# Shaping a minibinder against a DUF2947 family protein

The surface this binder covers is built mostly from loops, with a few helix and strand residues, and mixes aromatic rings with charged groups, many of them acidic. It belongs to a DUF2947 family protein from Flavobacteriales. The binder is a 66-residue helical miniprotein.

Target sequence, possibly one domain of the protein: MKDFEKQMTQYWMKEFPSVWSFLGSPEEAGKIPTEHKDQIHFLNEKGTVLIEQFLESSKMTKGFPFKPFNDYFKRIEDFRITENCDTEIKEWLYNKGIPFSKYVFIDYDRSGHALMLTWKMILKYWEGIFFAEDLLVFDSALQWGLFYYHGDQLWFGSEVIFKPKAEAQRTIEMNEILKSLSNANKGYEA

Starting binder: FKYLRFKIKMLKGNQKSLAGFQNTAADPKAGKEDRAQAAEDADKTQYIVDKAIDSIQQRIARILAQ

The predicted pose of the binder on its target:
Amino acid sequence: MKDFEKQMTQYWMKEFPSVWSFLGSPEEAGKIPTEHKDQIHFLNEKGTVLIEQFLESSKMTKGFPFKPFNDYFKRIEDFRITENCDTEIKEWLYNKGIPFSKYVFIDYDRSGHALMLTWKMILKYWEGIFFAEDLLVFDSALQWGLFYYHGDQLWFGSEVIFKPKAEAQRTIEMNEILKSLSNANKGYEA
Amino acid sequence: FKYLRFKIKMLKGNQKSLAGFQNTAADPKAGKEDRAQAAEDADKTQYIVDKAIDSIQQRIARILAQ
């Protein structure tokens, strides 16, 4: 679990998808600078399914799109995308304090793939990323989330709400799973 | 209106792709696997087209309300 980000790198696609993505047509995506290509990684089908499962188990997306993050984060900031807001949105994203070189996840792209890319690439390609789809940008530690609603609204959530009953229940469930696996293995040794 | 024009460009590109996938999915000369893949791609592309239209409509409504 502490290596989830490292594990997901095995699902990096070697080539960009042959369909439209946040980078545009395949031809347009092929023309971006090599140093940008090296920071953008589409996930294959297995990796995309694992991202979906990871988010579902986290409960972060509960209440989307009507009340994003309300039951998960204490601090929620919003931003309305307008015409000619390039400077404003980049400053707003920059002020979240996420390191430019940190890899983050996008849960869904119009190509059908989840992604891993640097925070720098989020800022660089925001126009293509925050377009038409409802999507979530997040990190493997689930300490923040950035939700884009296709009505051109962004929400940034941070400061996880402590839920001691939920943490205790998650611990109980994990212990039961571990006991079940141990018992099943003993049964199969016959 | 650079951002709105970008949305319209992307919508037009996806509408063109949708038509292509629909044509392949309905083409009796295409292989069975190619038709099935095209039908799946058409469904995915239709979802994106519908979302983009709604996004553009909401954007225009906000511009006109100013």
């Amino acid at each position: 679990m502490k290596d989830f980000e490292k594990q997901m790198t095995q699902y990096w696609m070697k080539e960009f998808p042959s369909v439209w993505s946040f980078l545009g047509s395949p031809e347009e995506a092929g023309k971006i600078p090599t140093e940008h290509k090296d920071q953008i990684h589409f996930l294959n089908e297995k990796g995309t399914v694992l991202i979906e499962q990871f988010l579902e188990s986290s409960k972060m997306t509960k209440g989307f799109p009507f009340k994003p993050f309300n039951d998960y984060f204490k601090r929620i900031e919003d931003f309305r995308i307008t015409e000619n807001c390039d400077t404003e949105i980049k400053e707003w994203l920059y002020n979240k304090g996420i390191p430019f070189s940190k890899y983050v996840f996008i849960d869904y792209d119009r190509s059908g793939h989840a992604l891993m890319l640097t925070w720098k690439m989020i800022l660089k390609y925001w126009e293509g990323i925050f377009f038409a789809e409802d999507l979530l940008v997040f990190d493997s530690a689930l300490q923040w989330g950035l939700f884009y609603y296709h009505g051109d609204q962004l929400w940034f959530g941070s400061e996880v709400i402590f839920k001691p009953k939920a943490e205790a229940q998650r611990t109980i469930e994990m212990n039961e799973i571990l006991k079940s696996l141990s018992n099943a293995n003993k049964g199969y040794e016959a | 209106f650079k951002y709105l024009r970008f949305k319209i460009k992307m919508l037009k590109g996806n509408q063109k792709s949708l038509a292509g996938f629909q044509n392949t999915a309905a083409d009796p000369k295409a292989g069975k696997e190619d038709r099935a893949q095209a039908a799946e791609d058409a469904d995915k592309t239709q979802y994106i087209v519908d979302k983009a239209i709604d996004s553009i409509q909401q954007r225009i409504a906000r511009i006109l309300a100013q």

All structures and binding outcomes here are computed predictions, not laboratory measurements. Each variant makes substitutions in the current lead, which at first is the starting binder.

## 1. K2Y

The binder's Lys2 forms a salt bridge with target Glu127 and hydrogen-bonds through its backbone to target Glu83. What does tyrosine do here?

It is predicted to diminish binding. No reliable pose emerges, perhaps because the charge pair is lost.

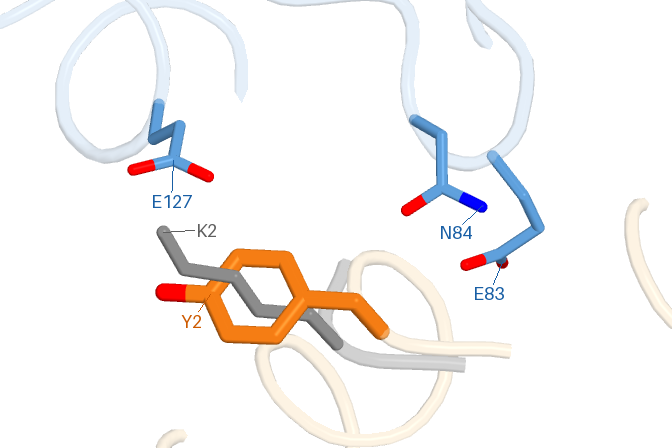
K2Y near target Glu83 and Glu127, with the old side chain gray, the new one orange and target residues blue. Only one of the repeated predictions is pictured each time, with dashes for its possible hydrogen bonds; a bond that most other predictions lack is treated as absent in the text.

## 2. K7Y

The binder's Lys7 lies against target Phe131 and pairs with target Asp152. How does an aromatic ring compare?

Predicted binding diminishes, and the binder's placement becomes uncertain. A rigid ring may fit poorly where the flexible lysine lies.

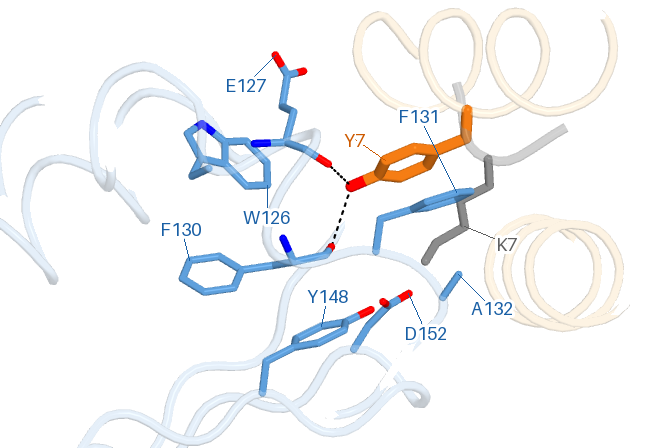
K7Y with target Phe131, Tyr148 and Asp152.

## 3. S55L

In the binder's second helix, Ser55 touches target His150 and hydrogen-bonds to its backbone. What follows from a change to leucine?

The variant is predicted to diminish binding and has no dependable pose. Leucine lacks the hydroxyl and may also be too bulky.

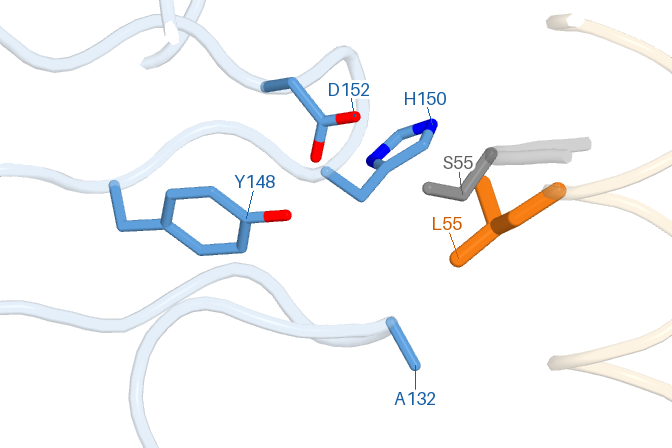
S55L with target His150 and Asp152.

## 4. K7L

What if the binder's Lys7, in contact with target Phe131 and Asp152, becomes leucine?

Predicted binding is about the same, so the current lead stays. Leucine keeps the Phe131 contact without the salt bridge, and the pose shifts, bringing binder Phe6 and Met10 against target Gly24. Such gains may offset the losses, so the charge appears replaceable.

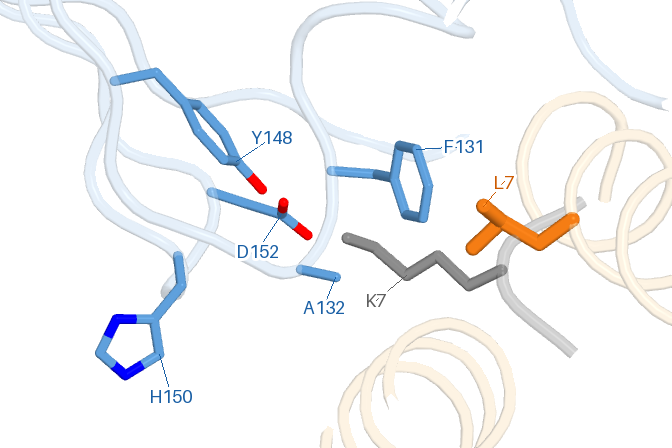
K7L with target Phe131 and Asp152.

## 5. F1I and R62A

The binder's Phe1 rests on target Glu83, while its Arg62 bonds to the backbone of target Gly151 and sits against the like-charged target Arg80. How do isoleucine and alanine, respectively, fare?

Together they leave predicted binding essentially unchanged and are not kept. Binder Ile1 makes a backbone hydrogen bond to Glu83, and Ala62 only grazes Arg80. Relief of repulsion may balance the lost contacts.

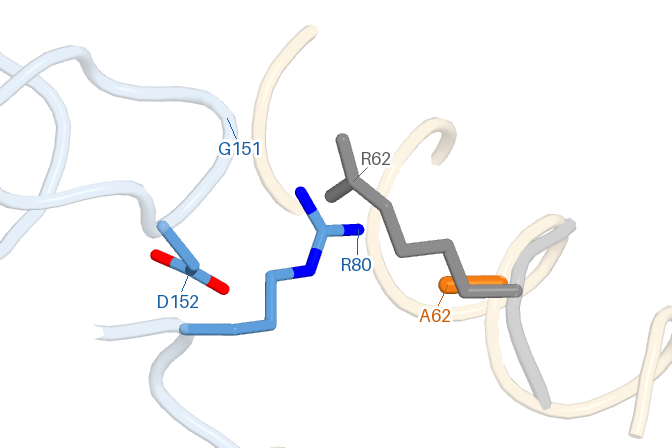
R62A with target Arg80 and Gly151.

## 6. K2M

Methionine resembles lysine in shape but is neutral. What happens when it replaces binder Lys2, the partner of target Glu127?

The substitution is predicted to diminish binding, leaving the pose unresolved. With tyrosine's result, this suggests that the charge matters in the starting design.

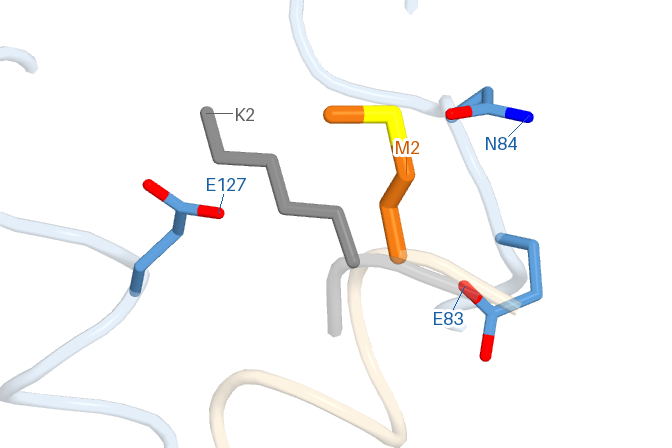
K2M with target Glu83 and Glu127.

## 7. L4K and K51Y

Binder Leu4 bonds through its backbone to target Glu83. Binder Lys51 contacts target Ala132 and His150 and pairs with Asp134. What comes of lysine at 4 and tyrosine at 51?

Binding is predicted to diminish, with no trustworthy pose. The lost salt bridge could contribute, but either substitution may be responsible.

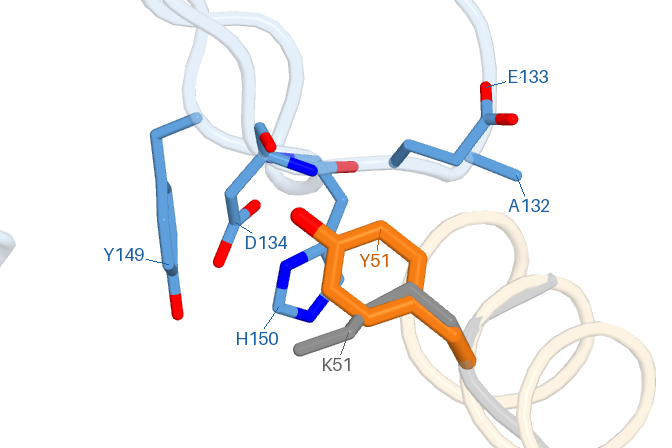
K51Y laid onto the earlier design's pose, with target Ala132, Asp134 and His150.

## 8. Y3W

The binder's Tyr3 nestles among target Ile81, Trp126 and Asp152, hydrogen-bonding to Asp152 and the target's Phe130 backbone. How does the site respond to tryptophan?

The larger ring is predicted to diminish binding, and the complex cannot be modelled with confidence. Tryptophan probably cannot reproduce those polar contacts in the same space.

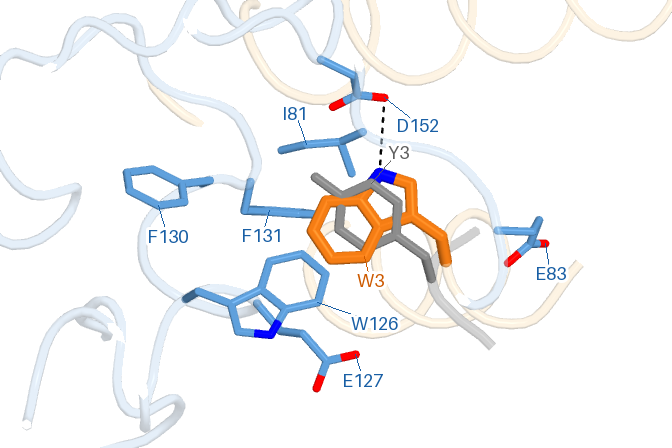
Y3W with target Ile81, Trp126, Phe130 and Asp152.

## 9. F1H and E40K

Binder Phe1 leans on target Glu83, whereas binder Glu40, in the second helix, has no lasting target contact. What do histidine at 1 and lysine at 40 bring?

The pair is predicted to boost binding and enters the current lead. His1 only brushes Glu83 and Lys40 finds no steady partner, so their own contacts do not explain the gain. Elsewhere, binder Lys7 adds hydrogen bonds to target Tyr148 and the Phe131 backbone, and binder Phe21 meets target Val19.

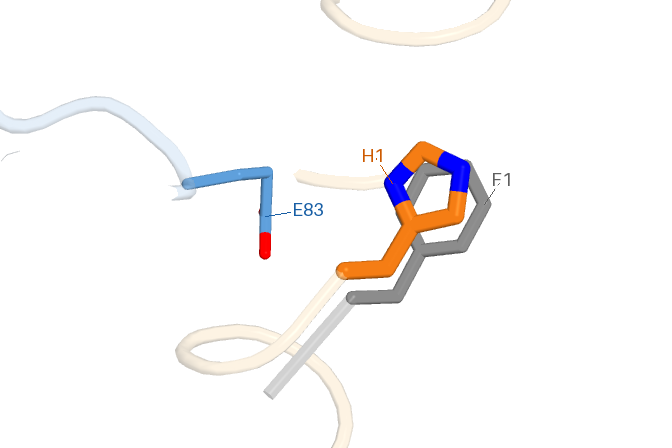
F1H with target Glu83.

## 10. N14H

In the binder's first helix, Asn14 hydrogen-bonds to target Arg110. What changes with histidine?

This substitution is predicted to boost binding and is carried forward. His14 bonds to the backbone of target Ser21 and fits against Ser21, Gly24 and Phe131. Its ring likely helps by offering both a flat face and polar nitrogens. Binder Tyr47 also gains a hydrogen bond to target Asp109.

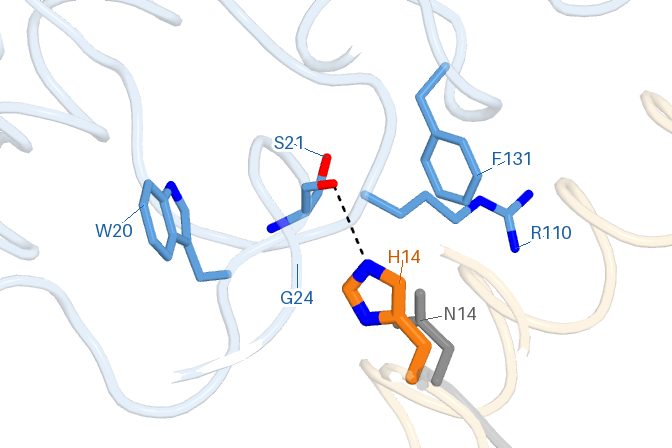
N14H with target Ser21, Gly24, Arg110 and Phe131.

## 11. G13Y

Next door, binder Gly13 makes no consistent contact with the target. What is the effect of placing tyrosine there?

Predicted binding diminishes sharply. Tyr13 reaches target Trp20, but the pose shifts and binder Phe6 loses target Glu127 and Gly128. The added contact seems to come at the expense of established packing.

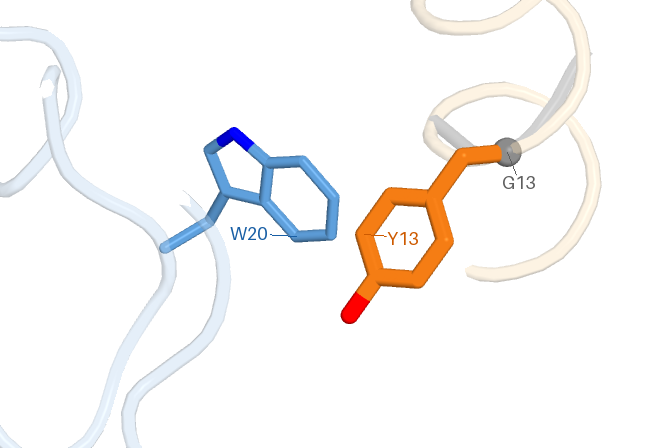
G13Y with target Trp20, the old binder laid onto the new pose.

## 12. K51Q and A52Y

Binder Lys51 now lies along target Ala132 and His150, and binder Ala52 meets target Phe131. How do glutamine and tyrosine serve in their places?

They are predicted to diminish binding greatly, and no clear pose remains. Tyrosine may crowd Phe131, though the two effects cannot be separated.

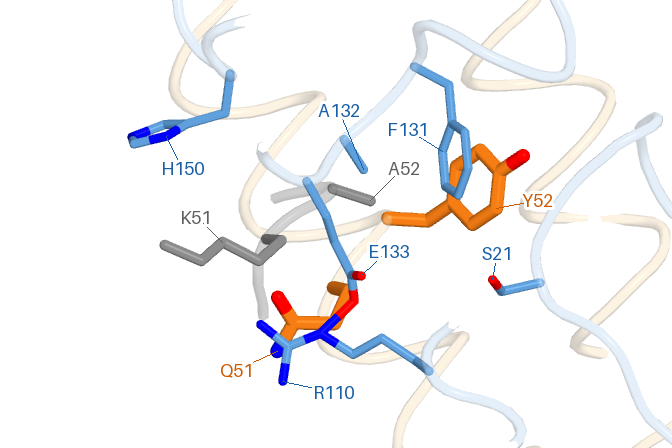
K51Q and A52Y with target Phe131, Ala132 and His150.

## 13. R59L

The binder's Arg59 forms salt bridges with target Glu83 and Asp152 and bonds to the target's Ile81 backbone. Where does leucine leave the design?

Binding is predicted to diminish steeply. Leu59 scarcely reaches the two acids, and a short hydrocarbon presumably cannot replace arginine's polar network.

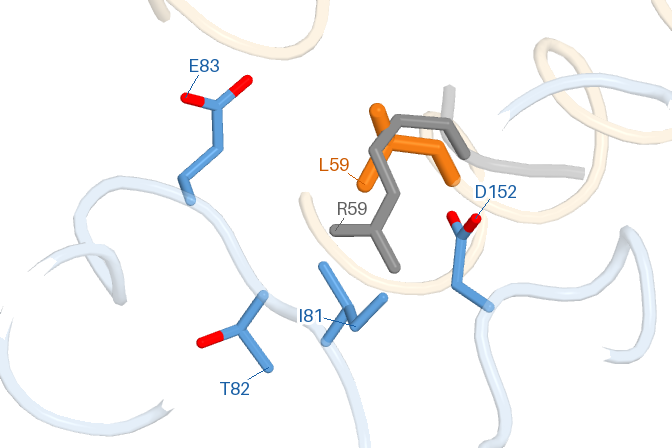
R59L with target Ile81, Glu83 and Asp152.

## 14. Y3R

Binder Tyr3 is surrounded by target Ile81, Glu83, Trp126, Glu127 and Asp152. What does arginine make of this site?

It is predicted to boost binding, and the variant becomes the current lead. Arg3 gives up the Trp126 contact but forms a salt bridge with Asp152 and hydrogen-bonds to the backbones of target Glu127 and Phe130. Given tryptophan's result, charge and hydrogen-bond donors seem more useful here than aromatic bulk. Binder Gln58 also gains contacts with target Tyr149 and Gly151.

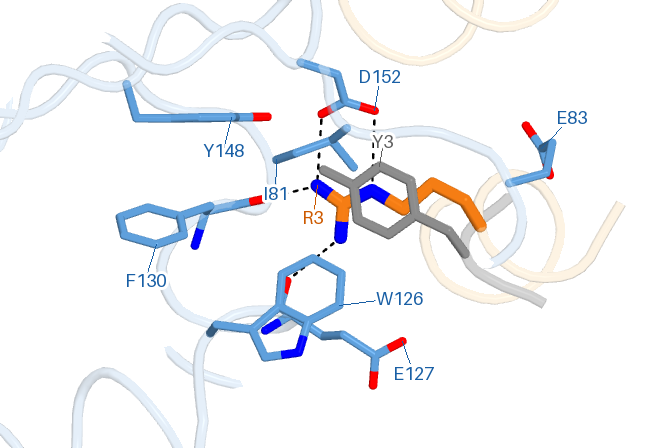
Y3R with target Glu83, Glu127, Phe130 and Asp152.

## 15. L4R

Binder Leu4 engages target Glu83 through a backbone hydrogen bond. How does arginine fare beside this acid?

The substitution is predicted to diminish binding severely. The backbone bond persists, but no salt bridge forms, and binder Ile63 and Gln58 lose their packing against target Glu83 and Gly151, respectively. Another positive charge may disturb this already basic end of the binder.

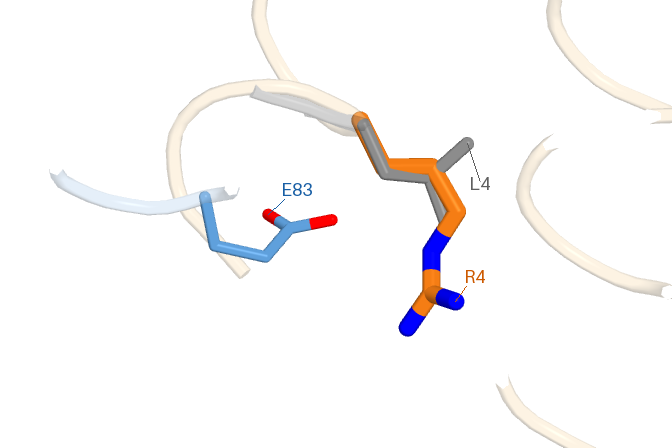
L4R with target Glu83.

## 16. F21L

The binder's Phe21 covers target Ser18 and Val19. What happens with the smaller leucine?

Predicted binding holds roughly steady, and phenylalanine stays. Leu21 makes only glancing contact with Val19, suggesting that this packing contributes little.

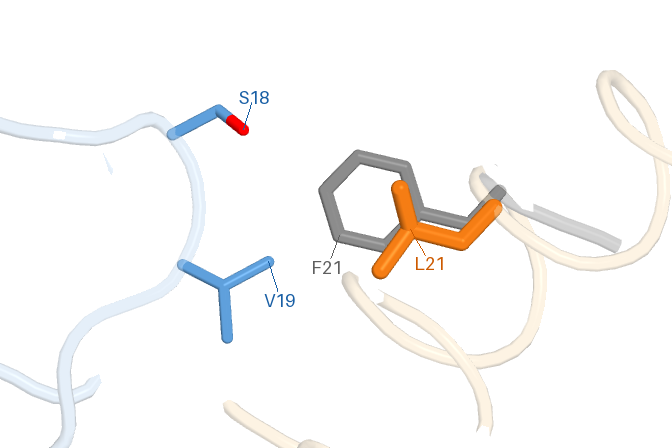
F21L with target Ser18 and Val19.

## 17. L11M and K44Y

Binder Leu11 skims target Phe131, and binder Lys44 rests on target Val19. What results from methionine at 11 and tyrosine at 44?

The combination is predicted to boost binding, and both are kept. Met11 remains marginal, while Tyr44 spreads across target Val19, Arg110, Ser111 and Glu133, hydrogen-bonding to the last. That broader contact is a plausible cause, but neither substitution is tested alone.

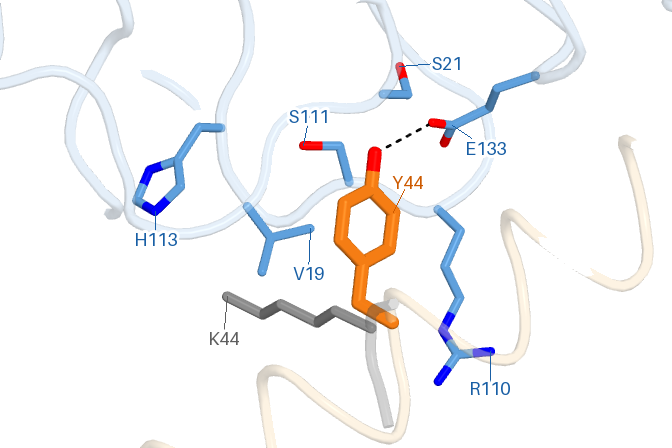
K44Y with target Val19, Arg110, Ser111 and Glu133.

## 18. S55D

Binder Ser55 still hydrogen-bonds to the backbone of target His150. How does aspartate, also small and polar, compare?

It is predicted to diminish binding greatly. Asp55 touches His150 but loses the hydrogen bond and sits close to target Asp152, which probably repels it. Together with leucine's result, this points to a need for serine's hydroxyl.

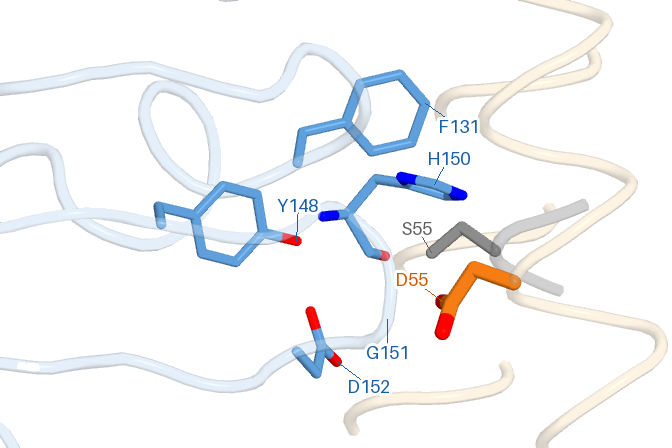
S55D with target His150 and Asp152.

## What this target wants from a binder

The best design is variant 17, which carries F1H, Y3R, L11M, N14H, E40K and K44Y and is predicted to bind far better than the start.

Final binder: HKRLRFKIKMMKGHQKSLAGFQNTAADPKAGKEDRAQAAKDADYTQYIVDKAIDSIQQRIARILAQ

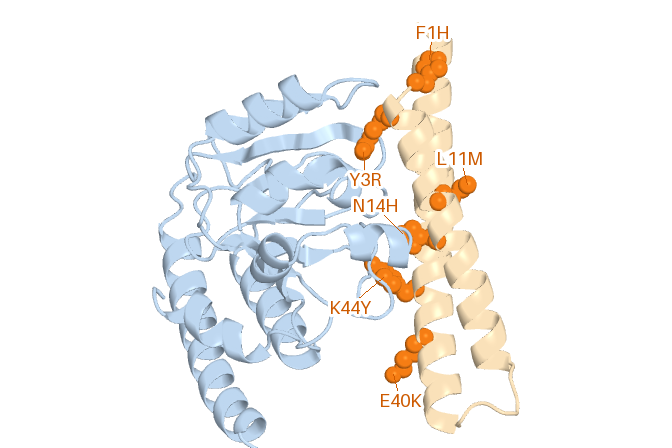
The final complex, with the target pale blue, the binder pale orange and side chains that differ from the start as orange spheres.

The predictions favor arginines at binder positions 3 and 59, where they meet target Glu83 and Asp152 and bond to nearby backbone. Around target Phe131, they favor packing by binder Lys7, Met10, His14 and Ala52, with leucine tolerated at 7 and histidine preferred to asparagine at 14. Target His150 is held by binder Lys51, Asp54 and Ser55, the last apparently needing to be a small, neutral hydrogen-bond donor. Binder Tyr44 and Tyr47 extend the interface over target Arg110 and Glu133.

The predictions disfavor tyrosine at binder positions 7 and 13, tryptophan at 3, arginine at 4, leucine or aspartate at 55, and the neutral replacements tried at 2 and 59. Positive charge and aromatic bulk seem to help where they find specific partners without displacing the contacts already in place.